Target, Immunity protein 22 from the Chryseobacterium group (possibly a single domain of it): MGLLSNILWAFQKKGYSSIEDFNKEITDYQTRILKEKASWEPHKVVIDAPEINVCYEAWIKGKEDIAVNETIIGDENEVFSEDNSDYDMFQVEFCAKLKADNGANFTALDLMYQLHNQVSHKELGDHIFFEGLTANDTEEQDNDLPLYFMYLGS

Starting design, an 87-residue minibinder: MRRSFLSREERLALLYRVLYAFLSGHLSEEEAEEQVREVREALEAVSAELANFYAFQIRRAAEEGDLEGALENIELLRAHAEEARSQ

Predicted starting complex, target first:
């Protein structure tokens, strides 16, 4: 089972400036829908590392929508070519570097807060439901940081 | 690109294939078919949020070989579907 795969959350096209407001919203969302089966443990350490990379797909209008903590997967010239445009949008795979708020490890809340705000300004289409993170355990980590893939459902 | 989105229909088709293959290794073919049919009907009866959540939970349990988890999530899904039909 992937990391946090039991957490019900729908990404929204707006960020949260308060982690406390985010925690209230995600807690209420799960409790309202899952009731006593909700298993949200916001302060549990879920990744014991101070920095990670997380990959995900989204649509953007152009290079100016790439955040400072993001790189894209693939050749930039090919990704943003007119041939790959659909309704003036480009489907791009991103890798974002995230730093734990406490400088040591990610709690479930810290991680979900950062993931939400990381994609809140991007187009996800109808694939807005969080379906957990899968660690890249194929060893290939000579690039130094733990790597995760974030999956979204519809 | 290594990752791409499956459509809703594709995700459901995957669920039914994975679940049938898994359950038929533990139950009779008739019982497995019945479980898959009940899951399909229940997913049609609940909200989009619940449908996405339980479809995912059931598929992952089946892929991980977790029979107890799969059956528990199917039962929870059916309970939600029954509540929805009673409203």
């Amino acid at each position: 089972m992937g990391l946090l795969s039991n957490i019900l959350w729908a990404f929204q096209k707006k960020g949260y400036s308060s982690i406390e407001d985010f925690n209230k919203e995600i807690t209420d969302y799960q409790t309202r829908i899952l009731k006593e089966k909700a298993s949200w443990e916001p302060h549990k350490v879920v990744i014991d590392a101070p920095e990670i990379n997380v990959c995900y797909e989204a649509w953007i209008k152009g290079k100016e929508d790439i955040a400072v903590n993001e790189t894209i997967i693939g050749d930039e010239n090919e990704v943003f070519s007119e041939d790959n445009s659909d309704y003036d949008m480009f489907q791009v795979e991103f890798c974002a570097k995230l730093k734990a708020d406490n400088g040591a490890n990610f709690t479930a809340l810290d991680l979900m807060y950062q993931l939400h705000n990381q994609v809140s300004h991007k187009e996800l289409g109808d694939h807005i439901f969080f379906e957990g993170l899968t660690a890249n355990d194929t060893e290939e980590q000579d690039n130094d940081l733990p790597l995760y893939f974030m999956y979204l459902g519809s | 690109m290594r990752r791409s989105f499956l459509s809703r229909e594709e995700r459901l088709a995957l669920l039914y294939r994975v679940l049938y293959a898994f359950l038929s290794g533990h139950l009779s073919e008739e019982e497995a078919e019945e479980q898959v049919r009940e899951v399909r009907e229940a997913l049609e009866a609940v909200s989009a949020e619940l449908a996405n959540f339980y479809a995912f939970q059931i598929r992952r349990a089946a892929e991980e070989g977790d029979l107890e988890g799969a059956l528990e999530n199917i039962e929870l899904l059916r309970a939600h579907a029954e509540e929805a039909r009673s409203q």

The site combines hydrophobic target residues (Leu8, Ile33, Leu34, Trp59, Phe129) with charged ones (Lys37, Glu57, Glu131) and exposed loop backbone (Ser5, His127, Ser154). The starting binder meets it mainly through helix 3, with further contacts from its N-terminal loop and helices 1 and 4. All structures here are computed models, and every effect on binding is predicted from them, not measured.

## Step 1: p.Glu72Asp

The change is p.Glu72Asp, and predicted binding holds about level. In binder helix 4, Glu72 only grazes target Lys37, and the shorter Asp has no consistent partner, so little seems to be at stake. Elsewhere, binder Phe5 gains contact with target Gln91, while binder Glu64 stops packing against target Met1. The starting design remains the incumbent, the best design so far.

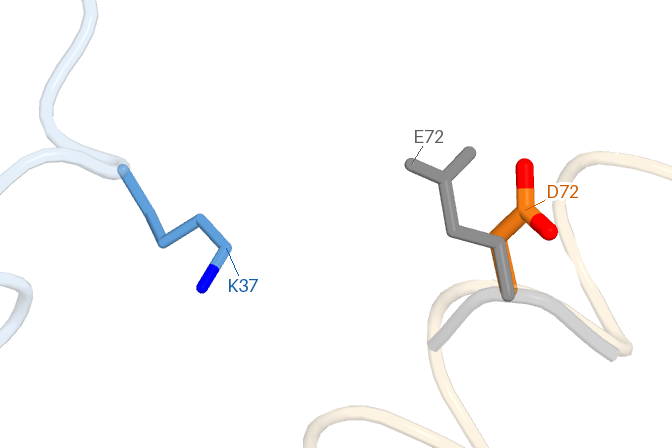
p.Glu72Asp beside target Lys37, with the old side chain gray, the new one orange and the target blue. These views use one predicted model apiece and draw its polar contacts as dashes; the text follows the consensus of the predictions, so the two can differ.

## Step 2: p.Arg3Glu and p.Phe56Ala

Together, p.Arg3Glu and p.Phe56Ala weaken predicted binding. Binder loop residue Arg3 has no regular partner in the incumbent, whereas Phe56 in helix 3 rests against target Ser5 and Glu131. The variant cannot be placed reliably. Losing the aromatic ring is a plausible cause, but the charge reversal may also contribute. Neither change is kept.

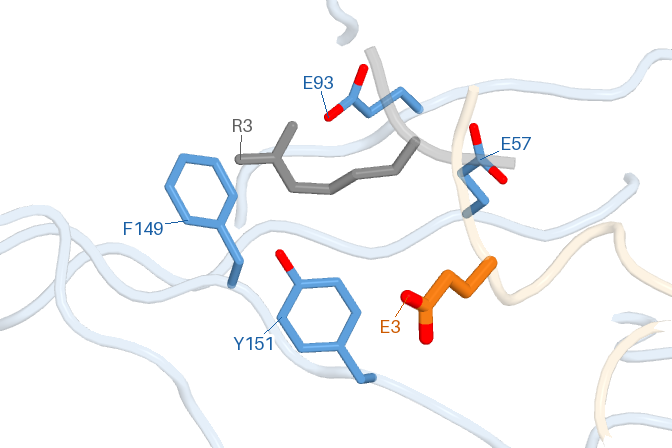
p.Arg3Glu, overlaid on the earlier design's pose, with target Glu57, Glu93, Phe149 and Tyr151.

## Step 3: p.Ala48Arg

The computed outcome of p.Ala48Arg is a more stable complex. Ala48 in binder helix 3 makes no lasting contact. Arg lies against target Phe129 and hydrogen-bonds to the backbone of target Asp126 and Ser154. Its long aliphatic stem and hydrogen-donating tip appear to suit an aromatic ring flanked by backbone oxygens. This variant becomes the incumbent.

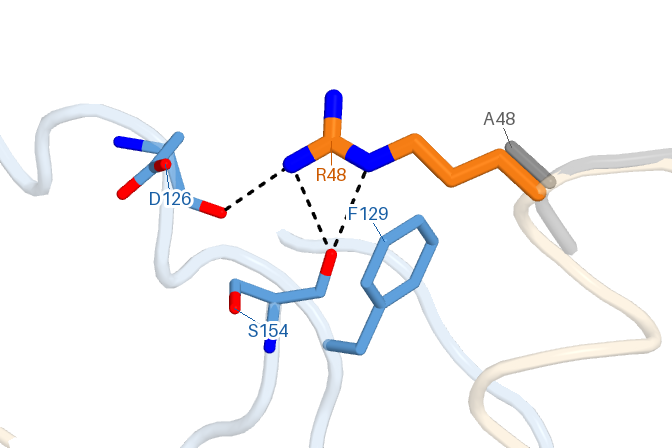
p.Ala48Arg with target Asp126, Phe129 and Ser154.

## Step 4: p.Arg11Asn and p.Glu49Phe

With p.Arg11Asn and p.Glu49Phe, modelled binding is far weaker than in the incumbent. Binder Arg11 in helix 1 starts out salt-bridged to target Glu131, and Glu49 in helix 3 sits against target Ile33 and Phe129. No dependable pose emerges for the variant. Asn cannot supply the charge and Phe may crowd its neighbours, but the effects cannot be separated. Both changes are dropped.

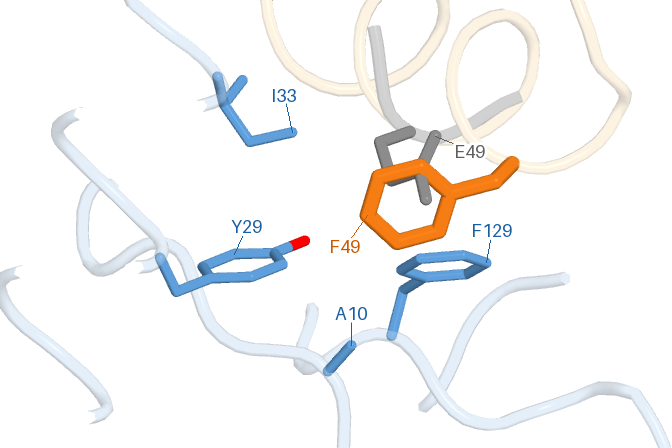
p.Glu49Phe with target Ala10, Tyr29, Ile33 and Phe129.

## Step 5: p.Gln57His

The change p.Gln57His is expected to leave the binder less tightly bound. At this helix 3 position, His retains the hydrogen bond that Gln makes to the backbone of target Ser5. Binder Glu64 loses its packing with target Met1, but that also happens without penalty in step 1, so the contacts do not explain the result. Gln57 stays.

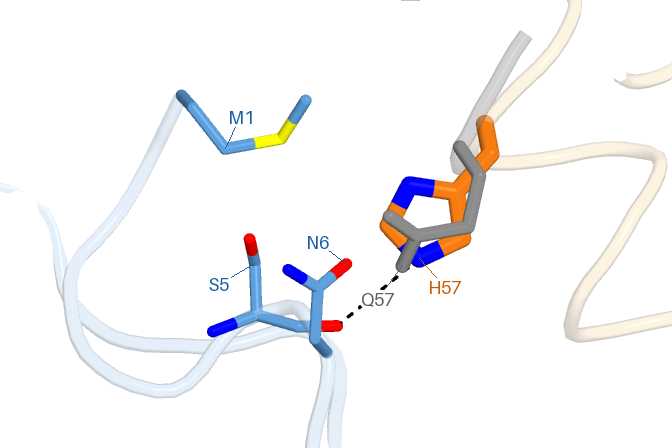
p.Gln57His with target Met1, Ser5 and Asn6.

## Step 6: p.Arg48Thr and p.Leu50His

The changes are p.Arg48Thr and p.Leu50His, and predicted binding worsens sharply. Both lie in binder helix 3, where Arg48 reaches target Asp126, Phe129 and Ser154, and Leu50 covers target Ile33. The variant's placement is uncertain. Thr is short and a poor helix former, and His is a more polar neighbour for Ile33, so either could be responsible. The incumbent stands.

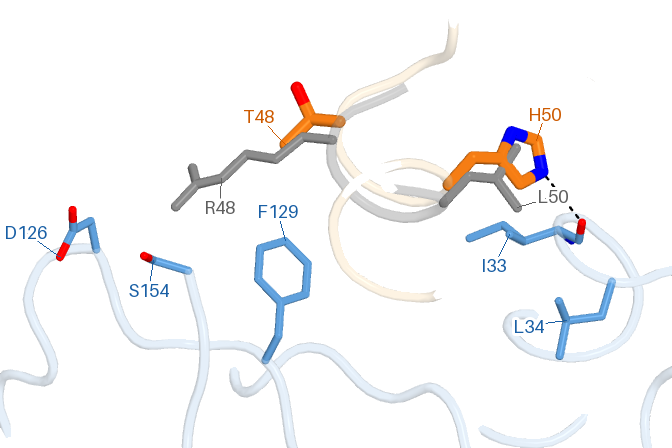
p.Arg48Thr and p.Leu50His with target Ile33, Leu34, Asp126, Phe129 and Ser154.

## Step 7: p.Arg8Thr and p.Asn52Trp

Combining p.Arg8Thr and p.Asn52Trp greatly weakens predicted binding. In the incumbent, Arg8 (helix 1) and Asn52 (helix 3) both hydrogen-bond to the backbone of target Ser154, and Asn52 also nestles against target Phe129, Gly153 and Ser154. The variant finds no convincing fit. Trp may be too bulky or Thr too short, and neither is carried forward.

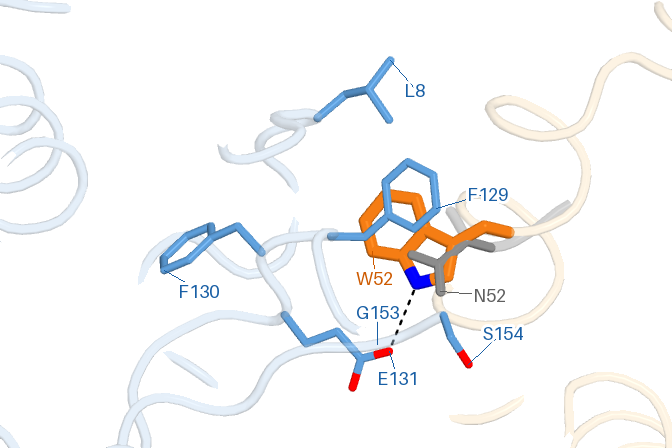
p.Asn52Trp with target Leu8, Phe129, Phe130, Glu131, Gly153 and Ser154.

## Step 8: p.Arg3Lys

The computed outcome of p.Arg3Lys is a complex of about the same stability. In the current incumbent's model, loop residue Arg3 forms a salt bridge with target Glu93 and leans on target Tyr151. Lys merely brushes target Gln91, and binder Arg48 loses its hydrogen bond to target Ser154. These contacts therefore look dispensable, perhaps because the loop can shift. Arg3 stays.

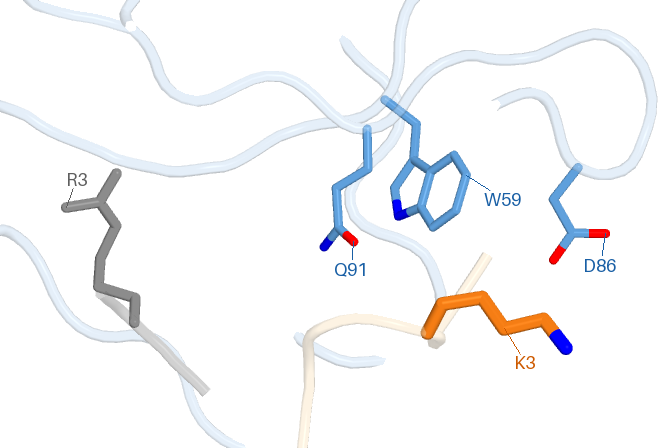
p.Arg3Lys, with the old binder overlaid on the new pose, near target Trp59, Asp86 and Gln91.

## Step 9: p.Phe53Met

In the p.Phe53Met variant, modelled binding is far weaker than in the incumbent. Phe53 in binder helix 3 fits against target Asn6, Leu8 and Leu34, and with Met the binder has no trustworthy pose. Since Met is also hydrophobic, the patch probably needs the breadth and rigidity of a ring. Phe53 is retained.

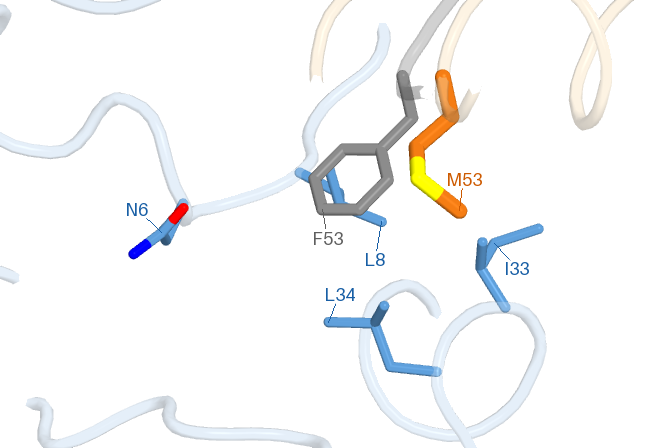
p.Phe53Met with target Asn6, Leu8, Ile33 and Leu34.

## Step 10: p.Arg48Gly

The change p.Arg48Gly is expected to loosen the binder's grip. Gly gives up the packing against target Phe129 and the hydrogen bonds to target Asp126 and Ser154, and it may also destabilize binder helix 3. This agrees with step 3, and Arg48 remains.

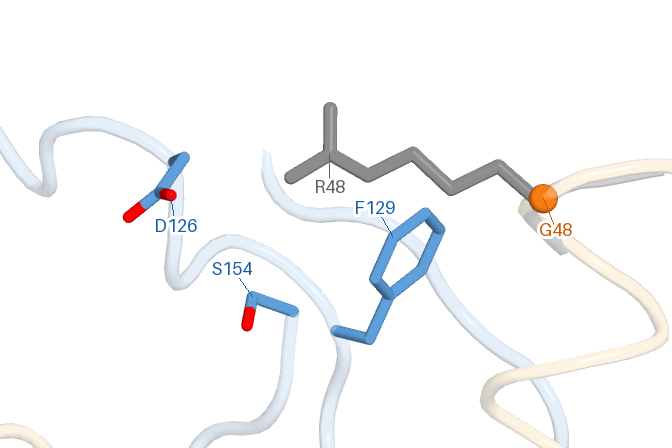
p.Arg48Gly with target Asp126, Phe129 and Ser154.

## Step 11: p.Gln57Glu

Here the change is p.Gln57Glu, and predicted binding falls steeply. The model cannot settle on a placement. Glu has nearly the shape of Gln but is charged and lacks the amide donor, so it would probably be a poor partner for the backbone oxygen of target Ser5. The incumbent is unchanged.

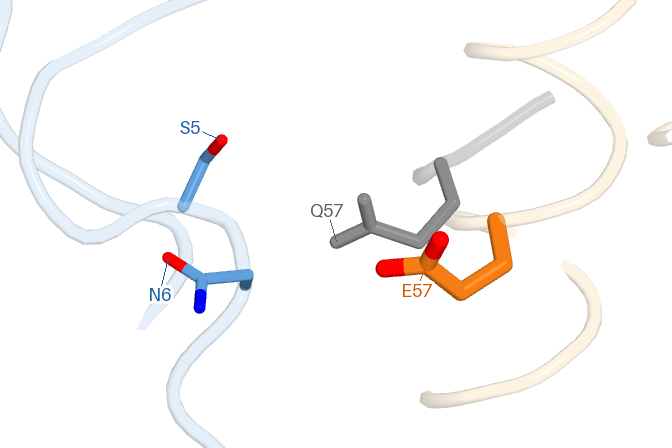
p.Gln57Glu with target Ser5 and Asn6.

## Step 12: p.His80Phe

The change p.His80Phe greatly improves predicted binding. In binder helix 4, His80 only skims target Ile33, whereas Phe settles against target Leu34 and Lys37. A nonpolar ring likely suits the leucine and the aliphatic part of the lysine. Binder Glu64 again loses its packing with target Met1, suggesting that this contact matters little. The variant becomes the incumbent.

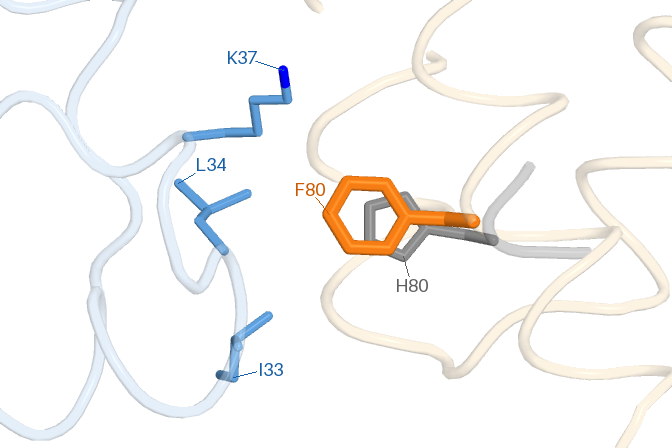
p.His80Phe with target Ile33, Leu34 and Lys37.

## Step 13: p.Phe5Met and p.Arg48Leu

The computed outcome of p.Phe5Met with p.Arg48Leu is essentially unchanged stability. In the binder's loop, Met5 keeps contact with target His127 and trades target Gln91 for Glu57. Binder Leu48 loses the arginine's hydrogen bonds but still covers target Phe129. That packing may be the main job of position 48, although Met5 could be offsetting a loss. Neither change is adopted.

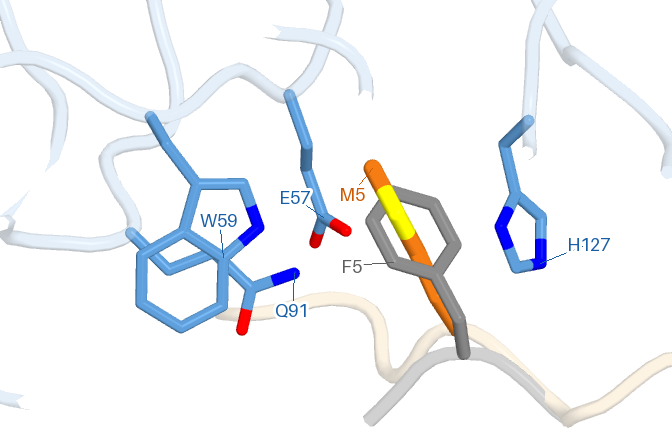
p.Phe5Met with target Glu57, Trp59, Gln91 and His127.

## Step 14: p.Gln57Met

In the p.Gln57Met variant, modelled binding is weaker than in the incumbent. Met touches target Asn6 but forfeits the hydrogen bond to the backbone of target Ser5. Taken with the His and Glu variants, this suggests that binder position 57 needs both a hydrogen donor and the geometry of Gln, which stays.

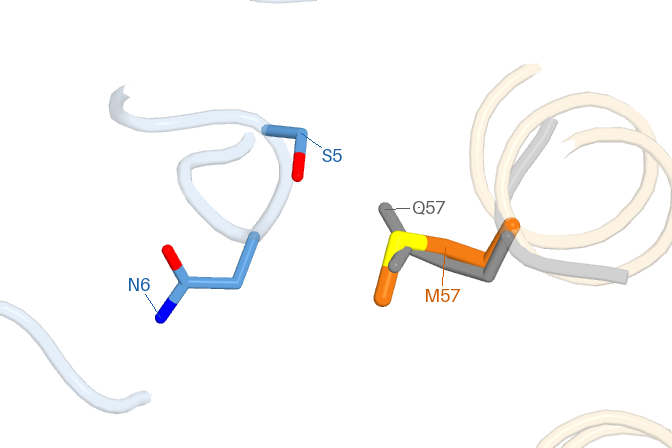
p.Gln57Met with target Ser5 and Asn6.

## Step 15: p.Ser4Met and p.Asn52Ser

Together, p.Ser4Met and p.Asn52Ser are expected to leave the binder more tightly bound. Ser4 in the binder's loop has no stable partner. Met4 tucks against target Trp59, Tyr87, Met89 and Glu123, and its backbone hydrogen-bonds to that of target Asp126. In helix 3, Ser52 keeps contact with target Phe129 but lets go of Ser154. Burying a flexible, nonpolar side chain among aromatic rings could explain the gain, but neither change is tested alone. Both are kept.

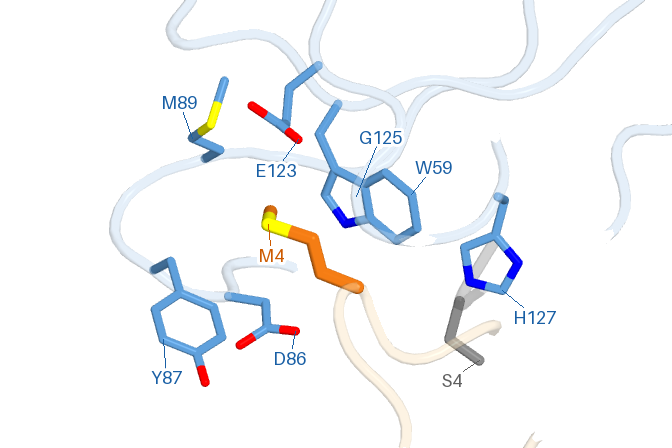
p.Ser4Met, with the old binder overlaid on the new pose, among target residues including Trp59, Tyr87, Met89 and Glu123.

## The resulting design

The best design overall carries p.Ser4Met, p.Ala48Arg, p.Asn52Ser and p.His80Phe. It has a confidently modelled interface and is predicted to bind far better than the start.

Its sequence: MRRMFLSREERLALLYRVLYAFLSGHLSEEEAEEQVREVREALEAVSRELASFYAFQIRRAAEEGDLEGALENIELLRAFAEEARSQ

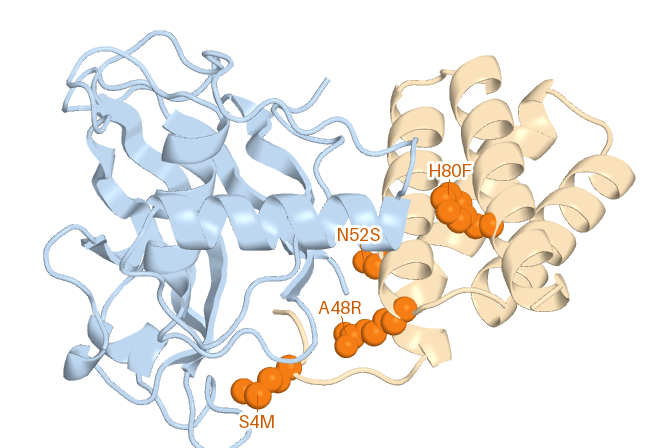
The whole final complex, with the target pale blue, the binder pale orange and side chains that differ from the start as orange spheres.

## What this target wants

The predictions favor an interface centred on binder helix 3. It carries an aromatic ring at position 53 against target Leu8 and Leu34, Gln at 57 for the backbone of target Ser5, and a side chain at 48 long enough to reach target Phe129. They strongly favor Phe at binder position 80, against target Leu34 and Lys37. As a pair, they also favor Met at 4, by target Trp59 and Tyr87, and a small Ser at 52.

The predictions disfavor Met at binder position 53, Ala or Gly at 48, and His, Met or especially Glu at 57. Paired changes give less certain grounds for avoiding Trp at 52 and preserving binder Arg8, Arg11, Glu49, Leu50 and Phe56. Conservative swaps at binder positions 3 and 72 make little predicted difference.